Researcher: The target is the KH type-2 domain of small ribosomal subunit protein uS3c from Mesostigma viride.

Target sequence: IRKYLNAKLANAGVARIDIQRKADQVEIEIYTARPGLVVGRTGKGIENLIRDLQDKLRNKRKFRITITYLQ

Starting nanobody sequence: EVQLVESGGGLVQPGRSLTLSCAASGFTFSSYYMGWYRQAPGKQRELVAAIGSQVIRRIDSVRGRFTISRDNAKNSIYLQMNSLRPEDTALYYCARMRYLYDPNLDNFYWGQGTQVTVSS

Modelled complex:
Amino acid sequence: IRKYLNAKLANAGVARIDIQRKADQVEIEIYTARPGLVVGRTGKGIENLIRDLQDKLRNKRKFRITITYLQ
Amino acid sequence: EVQLVESGGGLVQPGRSLTLSCAASGFTFSSYYMGWYRQAPGKQRELVAAIGSQVIRRIDSVRGRFTISRDNAKNSIYLQMNSLRPEDTALYYCARMRYLYDPNLDNFYWGQGTQVTVSS
Repeated sequence: IRKYLNAKLANAGVARIDIQRKADQVEIEIYTARPGLVVGRTGKGIENLIRDLQDKLRNKRKFRITITYLQ
Repeated sequence: EVQLVESGGGLVQPGRSLTLSCAASGFTFSSYYMGWYRQAPGKQRELVAAIGSQVIRRIDSVRGRFTISRDNAKNSIYLQMNSLRPEDTALYYCARMRYLYDPNLDNFYWGQGTQVTVSS
């Protein structure tokens, strides 16, 4: 997960990625000074990234993504 | 007609908690991003948190203290506000958002706001 996210978000101003695996979901927190680059213009970029990640891992668990804006 | 009705604001002491609610009507709730924004006197309205189906966006200053949630069956979003500080004092607005990130606030639909005041 971490290697994939680092590659996909390399130019998105990401300072930190925290990953927690819980019983029924995977929680990912992405810290960025540039949230627009992480989520894309409409938010579709991050949603597509989530779908691709779930498909690659064949993971049935729910993903919860939090983008924390570093001001 | 789109309607957003906030509730749950009040006057509380620092360190206390409040839960804000926003009841939505007049649109297909599950198709939209929703958010909480706040505006202190003399300042611009700022994001607190926004929520889609699997994605949350929030500001760092509320991490660990505020939690946004959504209940599509009740057409509602919530903001659980813990460890409140005087600097959290603001009028809190519910927002309907077409996009998770949109710097143009004129594209949003807004509620009337609910006042949160944190003072000793």

Modeller: Every structure and binding effect discussed here is a computational prediction, not a measurement.

Researcher: Numbering sequentially along each chain, I'm thinking about R57F in the binder's CDR2. Worth it?

Modeller: Probably, yes. A large gain in binding is predicted. Arg57 only grazes the target's Pro35 and Ile67, whereas phenylalanine settles against both and also reaches Tyr69. This largely nonpolar patch likely suits an aromatic ring better than a charged side chain. The candidate becomes the baseline.

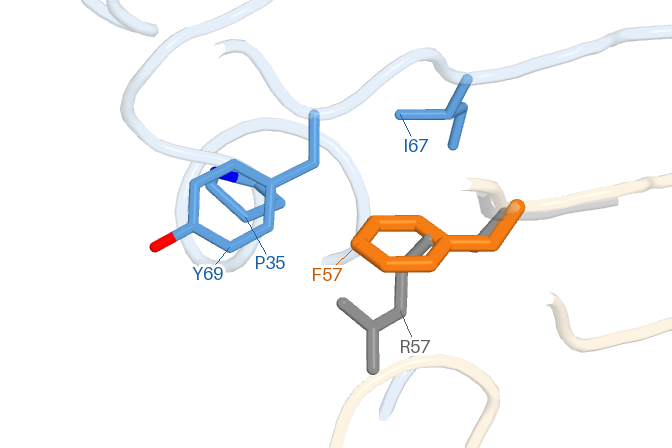
R57F beside target Pro35, Ile67 and Tyr69, with the old side chain gray, the new one orange and target residues blue. Dashes in these pictures mark polar contacts in a single prediction; the text follows the consensus of the predictions, so the two can differ.

Researcher: Does Q54T together with F57R, both in CDR2, tend to improve or spoil binding?

Modeller: The pair is predicted to spoil it badly. Threonine keeps the backbone hydrogen bond with target Ile65 but loses glutamine's packing against Ile50 and its hydrogen bond to the Phe63 backbone. Arg57 retains target Ile67 while giving up Pro35 and Tyr69. Both mutations may contribute, and neither is kept.

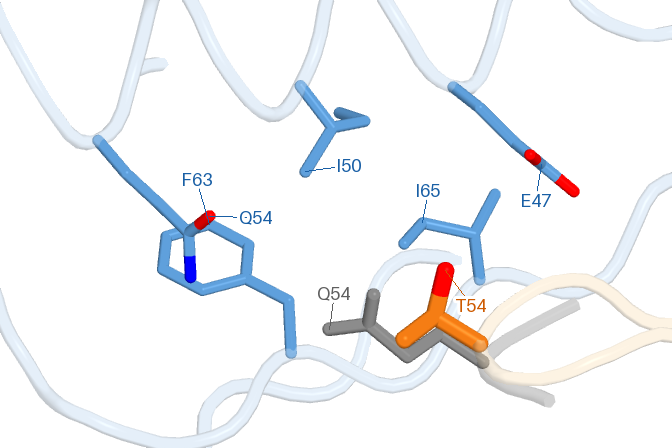
Q54T with target Glu47, Ile50, Gln54, Phe63 and Ile65.

Researcher: Is Y99R, in CDR3, favourable or unfavourable for binding?

Modeller: Neither; it looks neutral in the prediction. Tyr99 rests against the target's loop residue Thr42. Arginine does too, adding contact with target Gly43 and a hydrogen bond to the Arg41 backbone, while binder Val55 picks up target Glu47. The extra contacts bring no evident benefit, so the baseline stands.

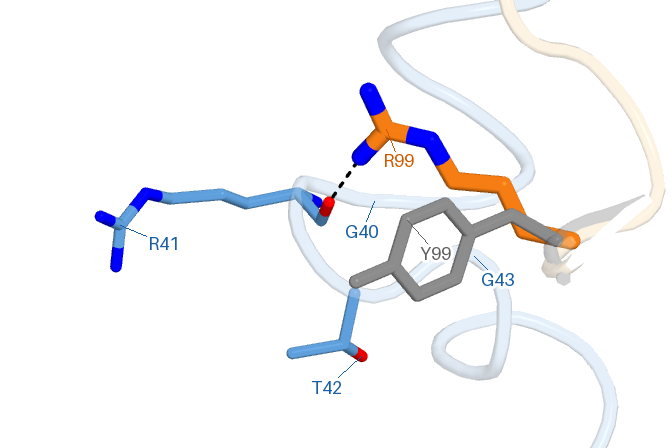
Y99R beside target Gly40, Arg41, Thr42 and Gly43.

Researcher: What about R58A in CDR2? Is it worth making?

Modeller: Probably not; binding is predicted to fall sharply. Arg58 forms a salt bridge with target Glu29, lies against Thr66 and hydrogen-bonds to Thr68. Alanine keeps only the backbone bonds to target Ile67 and Tyr69. Binder Arg63 takes up the salt bridge and bonds to target Tyr31, but apparently cannot compensate. Arg58 stays.

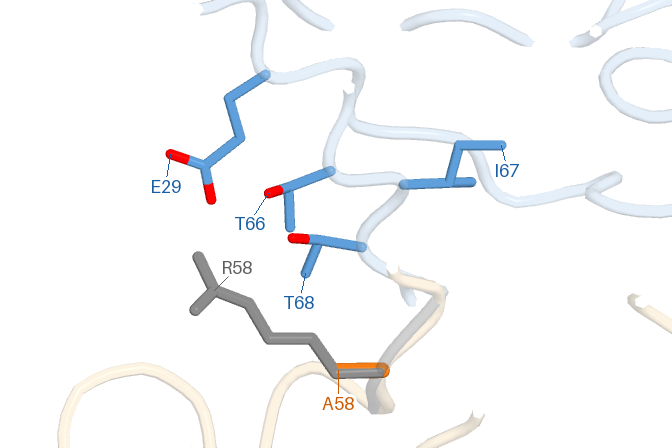
R58A with target Glu29, Thr66, Ile67 and Thr68.

Researcher: Could you tell me whether V55F, also in CDR2, improves or spoils binding?

Modeller: It is expected to spoil it. Val55 nestles among the target's Ile46, Ile50 and Ile65, and phenylalanine, despite its size, loses Ile50. The ring may be too bulky to fit well between the target's helix and strand. The baseline keeps valine.

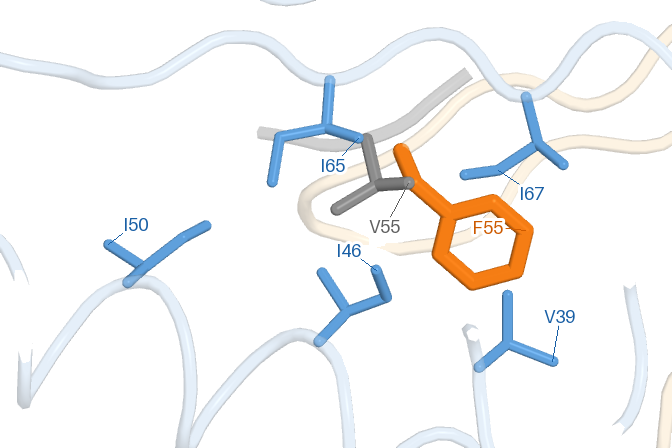
V55F among target Val39, Ile46, Ile50, Ile65 and Ile67.

Researcher: Would you call the CDR2 mutation I59K favourable or unfavourable?

Modeller: Strongly unfavourable, as modelled. Isoleucine packs against Gln71 at the end of the target chain, and lysine replaces that packing with a hydrogen bond. An exposed bond from a flexible, charged side chain may be a poor trade for nonpolar contact, though that hardly explains so large a drop. Ile59 remains.

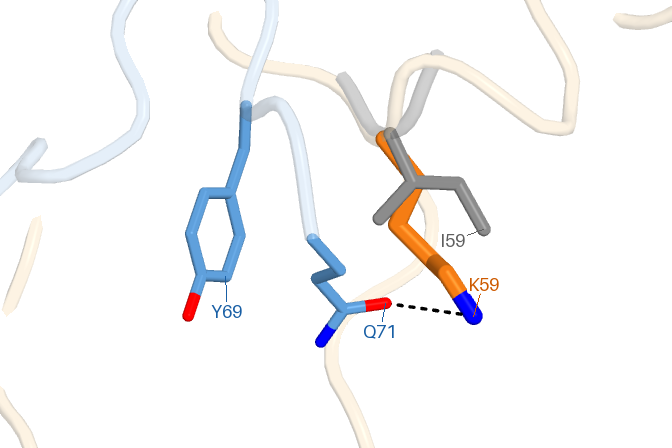
I59K near target Tyr69 and Gln71.

Researcher: I'm considering Y33N in CDR1. Worth it?

Modeller: Probably not; weaker binding is predicted. Tyr33 hydrogen-bonds to Glu47 on a target helix, while asparagine makes no lasting contact with the target. It can donate a hydrogen bond too, but is presumably too short to reach. The baseline is unchanged.

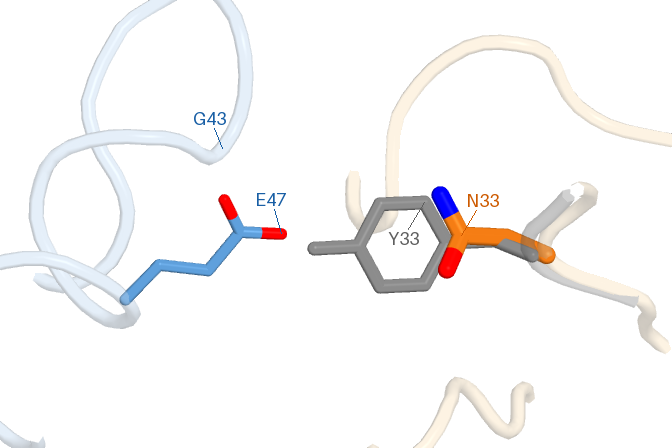
Y33N with target Gly43 and Glu47.

Researcher: Do Q54I and I59N together in CDR2 tend to help or harm binding?

Modeller: They are predicted to harm it greatly. Ile54 still meets target Ile50 and keeps the backbone bond with Ile65, but its side chain cannot hydrogen-bond to the Phe63 backbone. Asn59 only brushes target Tyr69 and Gln71, losing isoleucine's packing on the latter. The two effects cannot be separated here, and both mutations are dropped.

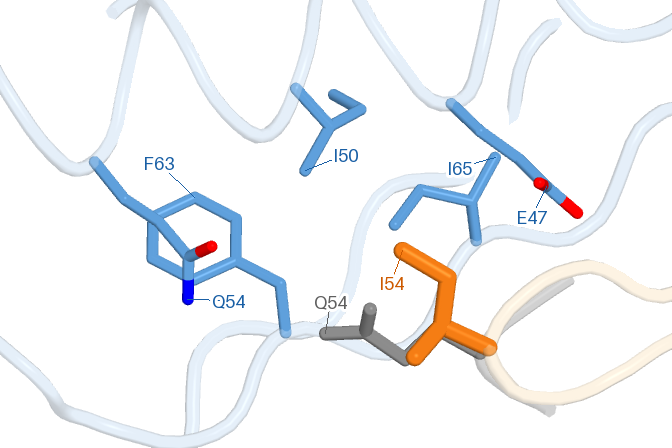
Q54I with target Glu47, Ile50, Gln54, Phe63 and Ile65.

Researcher: Tell me whether L100Y in CDR3 is favourable or unfavourable.

Modeller: Neither; predicted binding is about the same. Leu100 makes only glancing contact with target Val39 and Ile67, and tyrosine leans on Ile46 instead. Meanwhile, binder Tyr33 loses its hydrogen bond to target Glu47, so the gain and loss may cancel. The mutation is not carried forward.

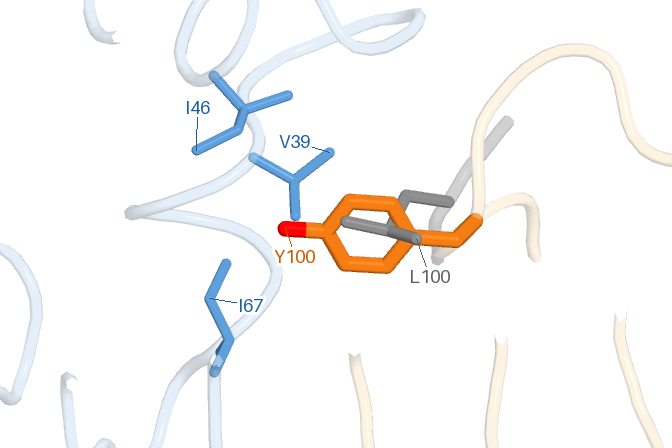
L100Y near target Val39, Ile46 and Ile67.

Researcher: Is a candidate with Q54L and R58G in CDR2 worthwhile?

Modeller: Probably not; a steep fall in binding is predicted. Leu54 shifts from target Ile50 to Arg51 and lacks the bond to the Phe63 backbone. Gly58 gives up target Glu29, Thr66 and Thr68, although binder Arg63 again engages Glu29 and Tyr31. Both positions keep their backbone pairing, which suggests that pairing alone is not enough. The baseline holds.

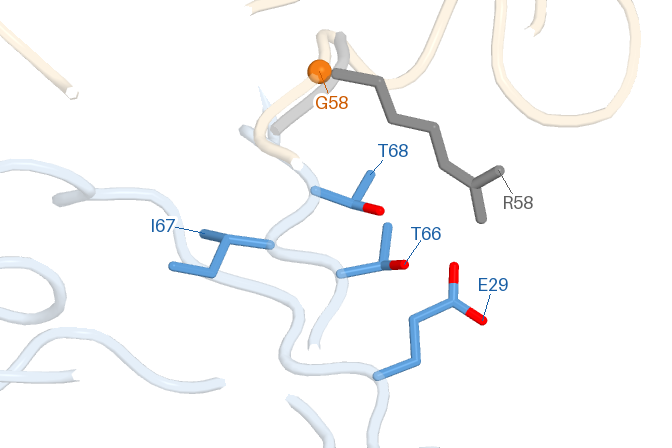
R58G with target Glu29, Thr66, Ile67 and Thr68.

Researcher: I'd like to know whether F57T improves or spoils binding.

Modeller: The prediction is that it spoils it. Threonine maintains contact with target Ile67 but loses Pro35 and Tyr69. Since threonine is uncharged, avoiding arginine's charge seems to be only part of phenylalanine's advantage; the ring's breadth probably matters too. Phe57 stays.

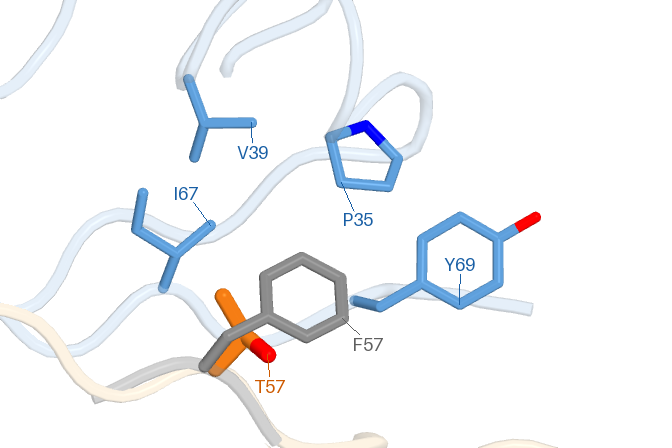
F57T beside target Pro35, Val39, Ile67 and Tyr69.

Researcher: Is Y99G combined with L100I in CDR3 favourable or unfavourable?

Modeller: Favourable, according to the prediction. Gly99 retains only a trace of tyrosine's contact with target Thr42, but Ile100 sits against target Val39, which leucine merely skims. The binder's framework residue Glu46 also gains a hydrogen bond to target Gln71. Glycine's flexibility may help the loop seat isoleucine, though neither mutation can be credited alone. Both join Phe57 in the new baseline.

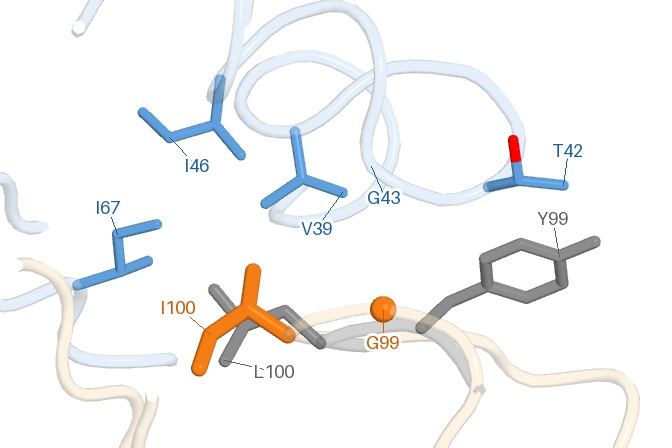
Y99G and L100I with target Val39, Thr42, Gly43, Ile46 and Ile67.

Researcher: I'm thinking about Y101F in CDR3. Worth it?

Modeller: Probably not; binding is expected to fall. Either ring covers target Pro35, Gly36 and Val39. With phenylalanine, binder residues 100 and 101 gain backbone bonds to target Arg41, and binder Val55 meets target Ile46. However, binder Ile100 leaves Val39, and binder Glu46 loses target Gln71. Removing the hydroxyl may shift the pose, but the contacts give no clear cause. Tyr101 is retained.

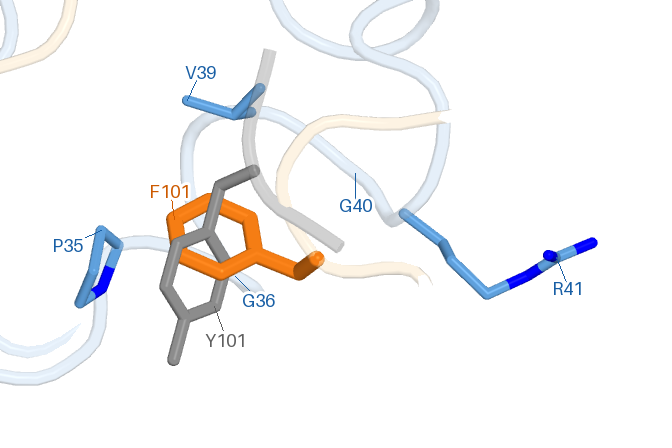
Y101F with target Pro35, Gly36, Val39, Gly40 and Arg41, the old binder laid onto the new pose.

Researcher: Would F57R with G99Y tend to improve binding or spoil it?

Modeller: It is predicted to spoil it severely. Arg57 loses target Pro35 and Tyr69, keeping Ile67, while Tyr99 regains target Thr42. Binder Val55 gains target Ile46, but binder Ile59 and Tyr101 lose Tyr69 and Pro35, respectively. The result fits the earlier preference for Phe57, though position 99 may contribute. Neither reversion is kept.

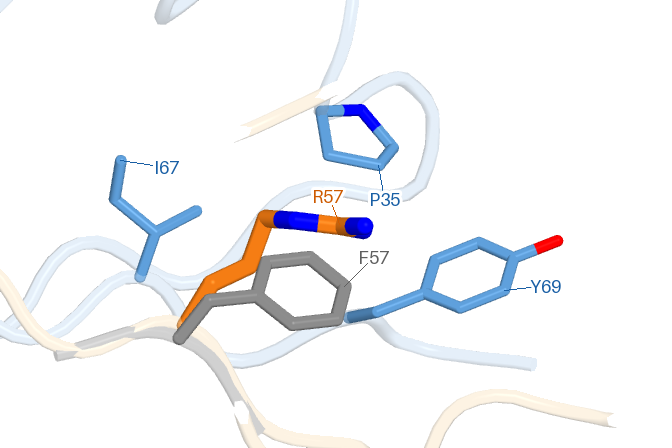
F57R beside target Pro35, Ile67 and Tyr69.

Researcher: And M97S in CDR3: favourable or unfavourable?

Modeller: Neither; the computed effect is neutral. Neither methionine nor serine holds a consistent contact with the target. Elsewhere, binder Val55, Arg98 and Ile100 pick up target Ile46, Thr42 and Gly43, respectively, while binder Glu46 loses its bond to target Gln71. The baseline keeps Met97.

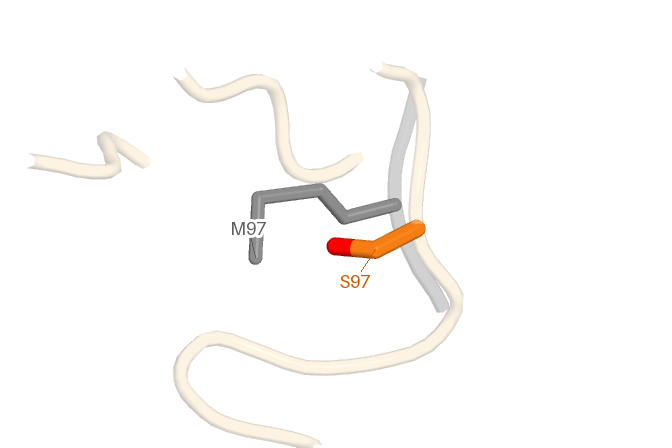
M97S, with no target residue close enough to be drawn.

Researcher: How about R58N with I59N in CDR2? Worth making?

Modeller: Probably not; a loss of binding is predicted. Asn58 preserves the backbone pairing but loses the salt bridge to target Glu29 and the contacts with Thr66 and Thr68. Asn59 holds target Gln71 but lets go of Tyr69. Binder Glu46 and Ile56 also lose target Gln71 and Thr66, respectively. New packing of binder Val55 on target Ile46 and binder Arg63 on Thr68 seems insufficient to compensate. The baseline stands.

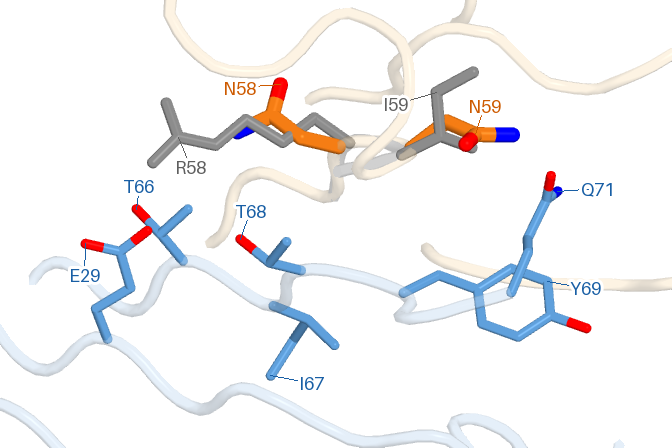
R58N and I59N with target Glu29, Thr66, Ile67, Thr68, Tyr69 and Gln71.

Researcher: Does V55A with I59L, in the same loop, improve or spoil binding?

Modeller: It seems to do neither in the prediction. Ala55 has only faint contact with target Ile46 and Ile65, where valine packs against Ile65. Leu59 preserves the packing on target Tyr69 and Gln71. Binder Tyr33 gains target Ile46, and binder Ile100 gains packing and a backbone bond with target Gly43, while binder Arg58 loses its bond to target Thr68. These shifts may balance out, and neither mutation is adopted.

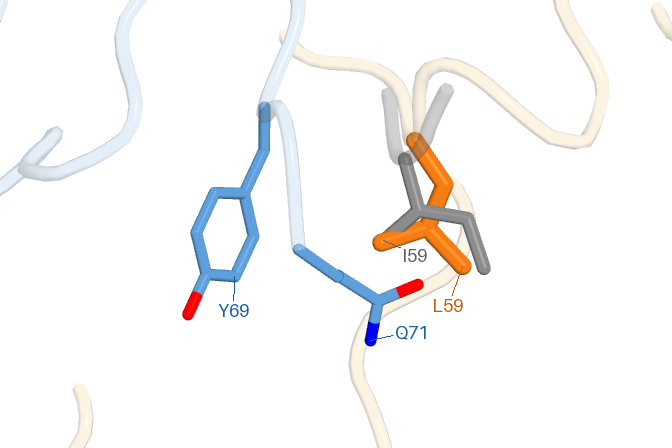
I59L beside target Tyr69 and Gln71.

Researcher: Which design comes out best overall?

Modeller: The one carrying R57F, Y99G and L100I. It is predicted to bind far better than the starting nanobody, and its interface is modelled with confidence.

Final sequence: EVQLVESGGGLVQPGRSLTLSCAASGFTFSSYYMGWYRQAPGKQRELVAAIGSQVIFRIDSVRGRFTISRDNAKNSIYLQMNSLRPEDTALYYCARMRGIYDPNLDNFYWGQGTQVTVSS

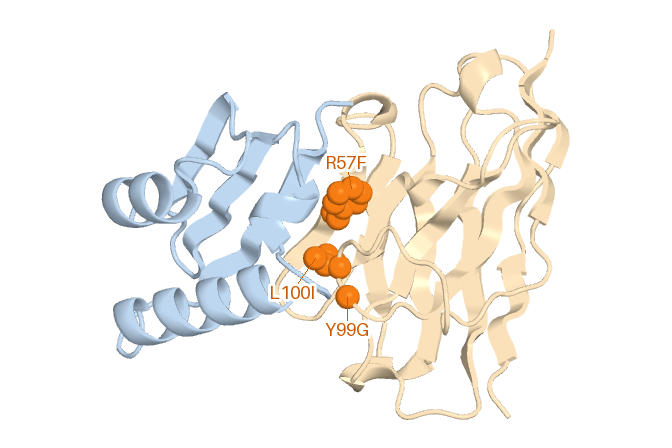
The final complex, with the target pale blue, the binder pale orange and the side chains that differ from the start as orange spheres.

Researcher: So what does this target want from a binder?

Modeller: The predictions favour a CDR2 that pairs backbone to backbone with the target strand at Ile65, Ile67 and Tyr69, supported by well-matched side chains. The clearest preferences are phenylalanine at binder position 57, spanning target Pro35, Ile67 and Tyr69, and arginine at 58, reaching target Glu29. Position 59 appears to suit an aliphatic residue such as isoleucine or leucine. Glutamine at 54 offers both packing and a hydrogen bond, though its replacements appear only alongside other mutations.

Around that core, the predictions favour binder Tyr33 bonding to target Glu47, Tyr101 lying over target Pro35, Gly36 and Val39, and the combination of Gly99 and Ile100. They argue against arginine or threonine at 57, short side chains at 58, lysine and possibly asparagine at 59, a bulky ring at 55, asparagine at 33 and loss of the hydroxyl at 101. Extra contacts with the target's loop from Arg41 to Gly43 come with no predicted gain.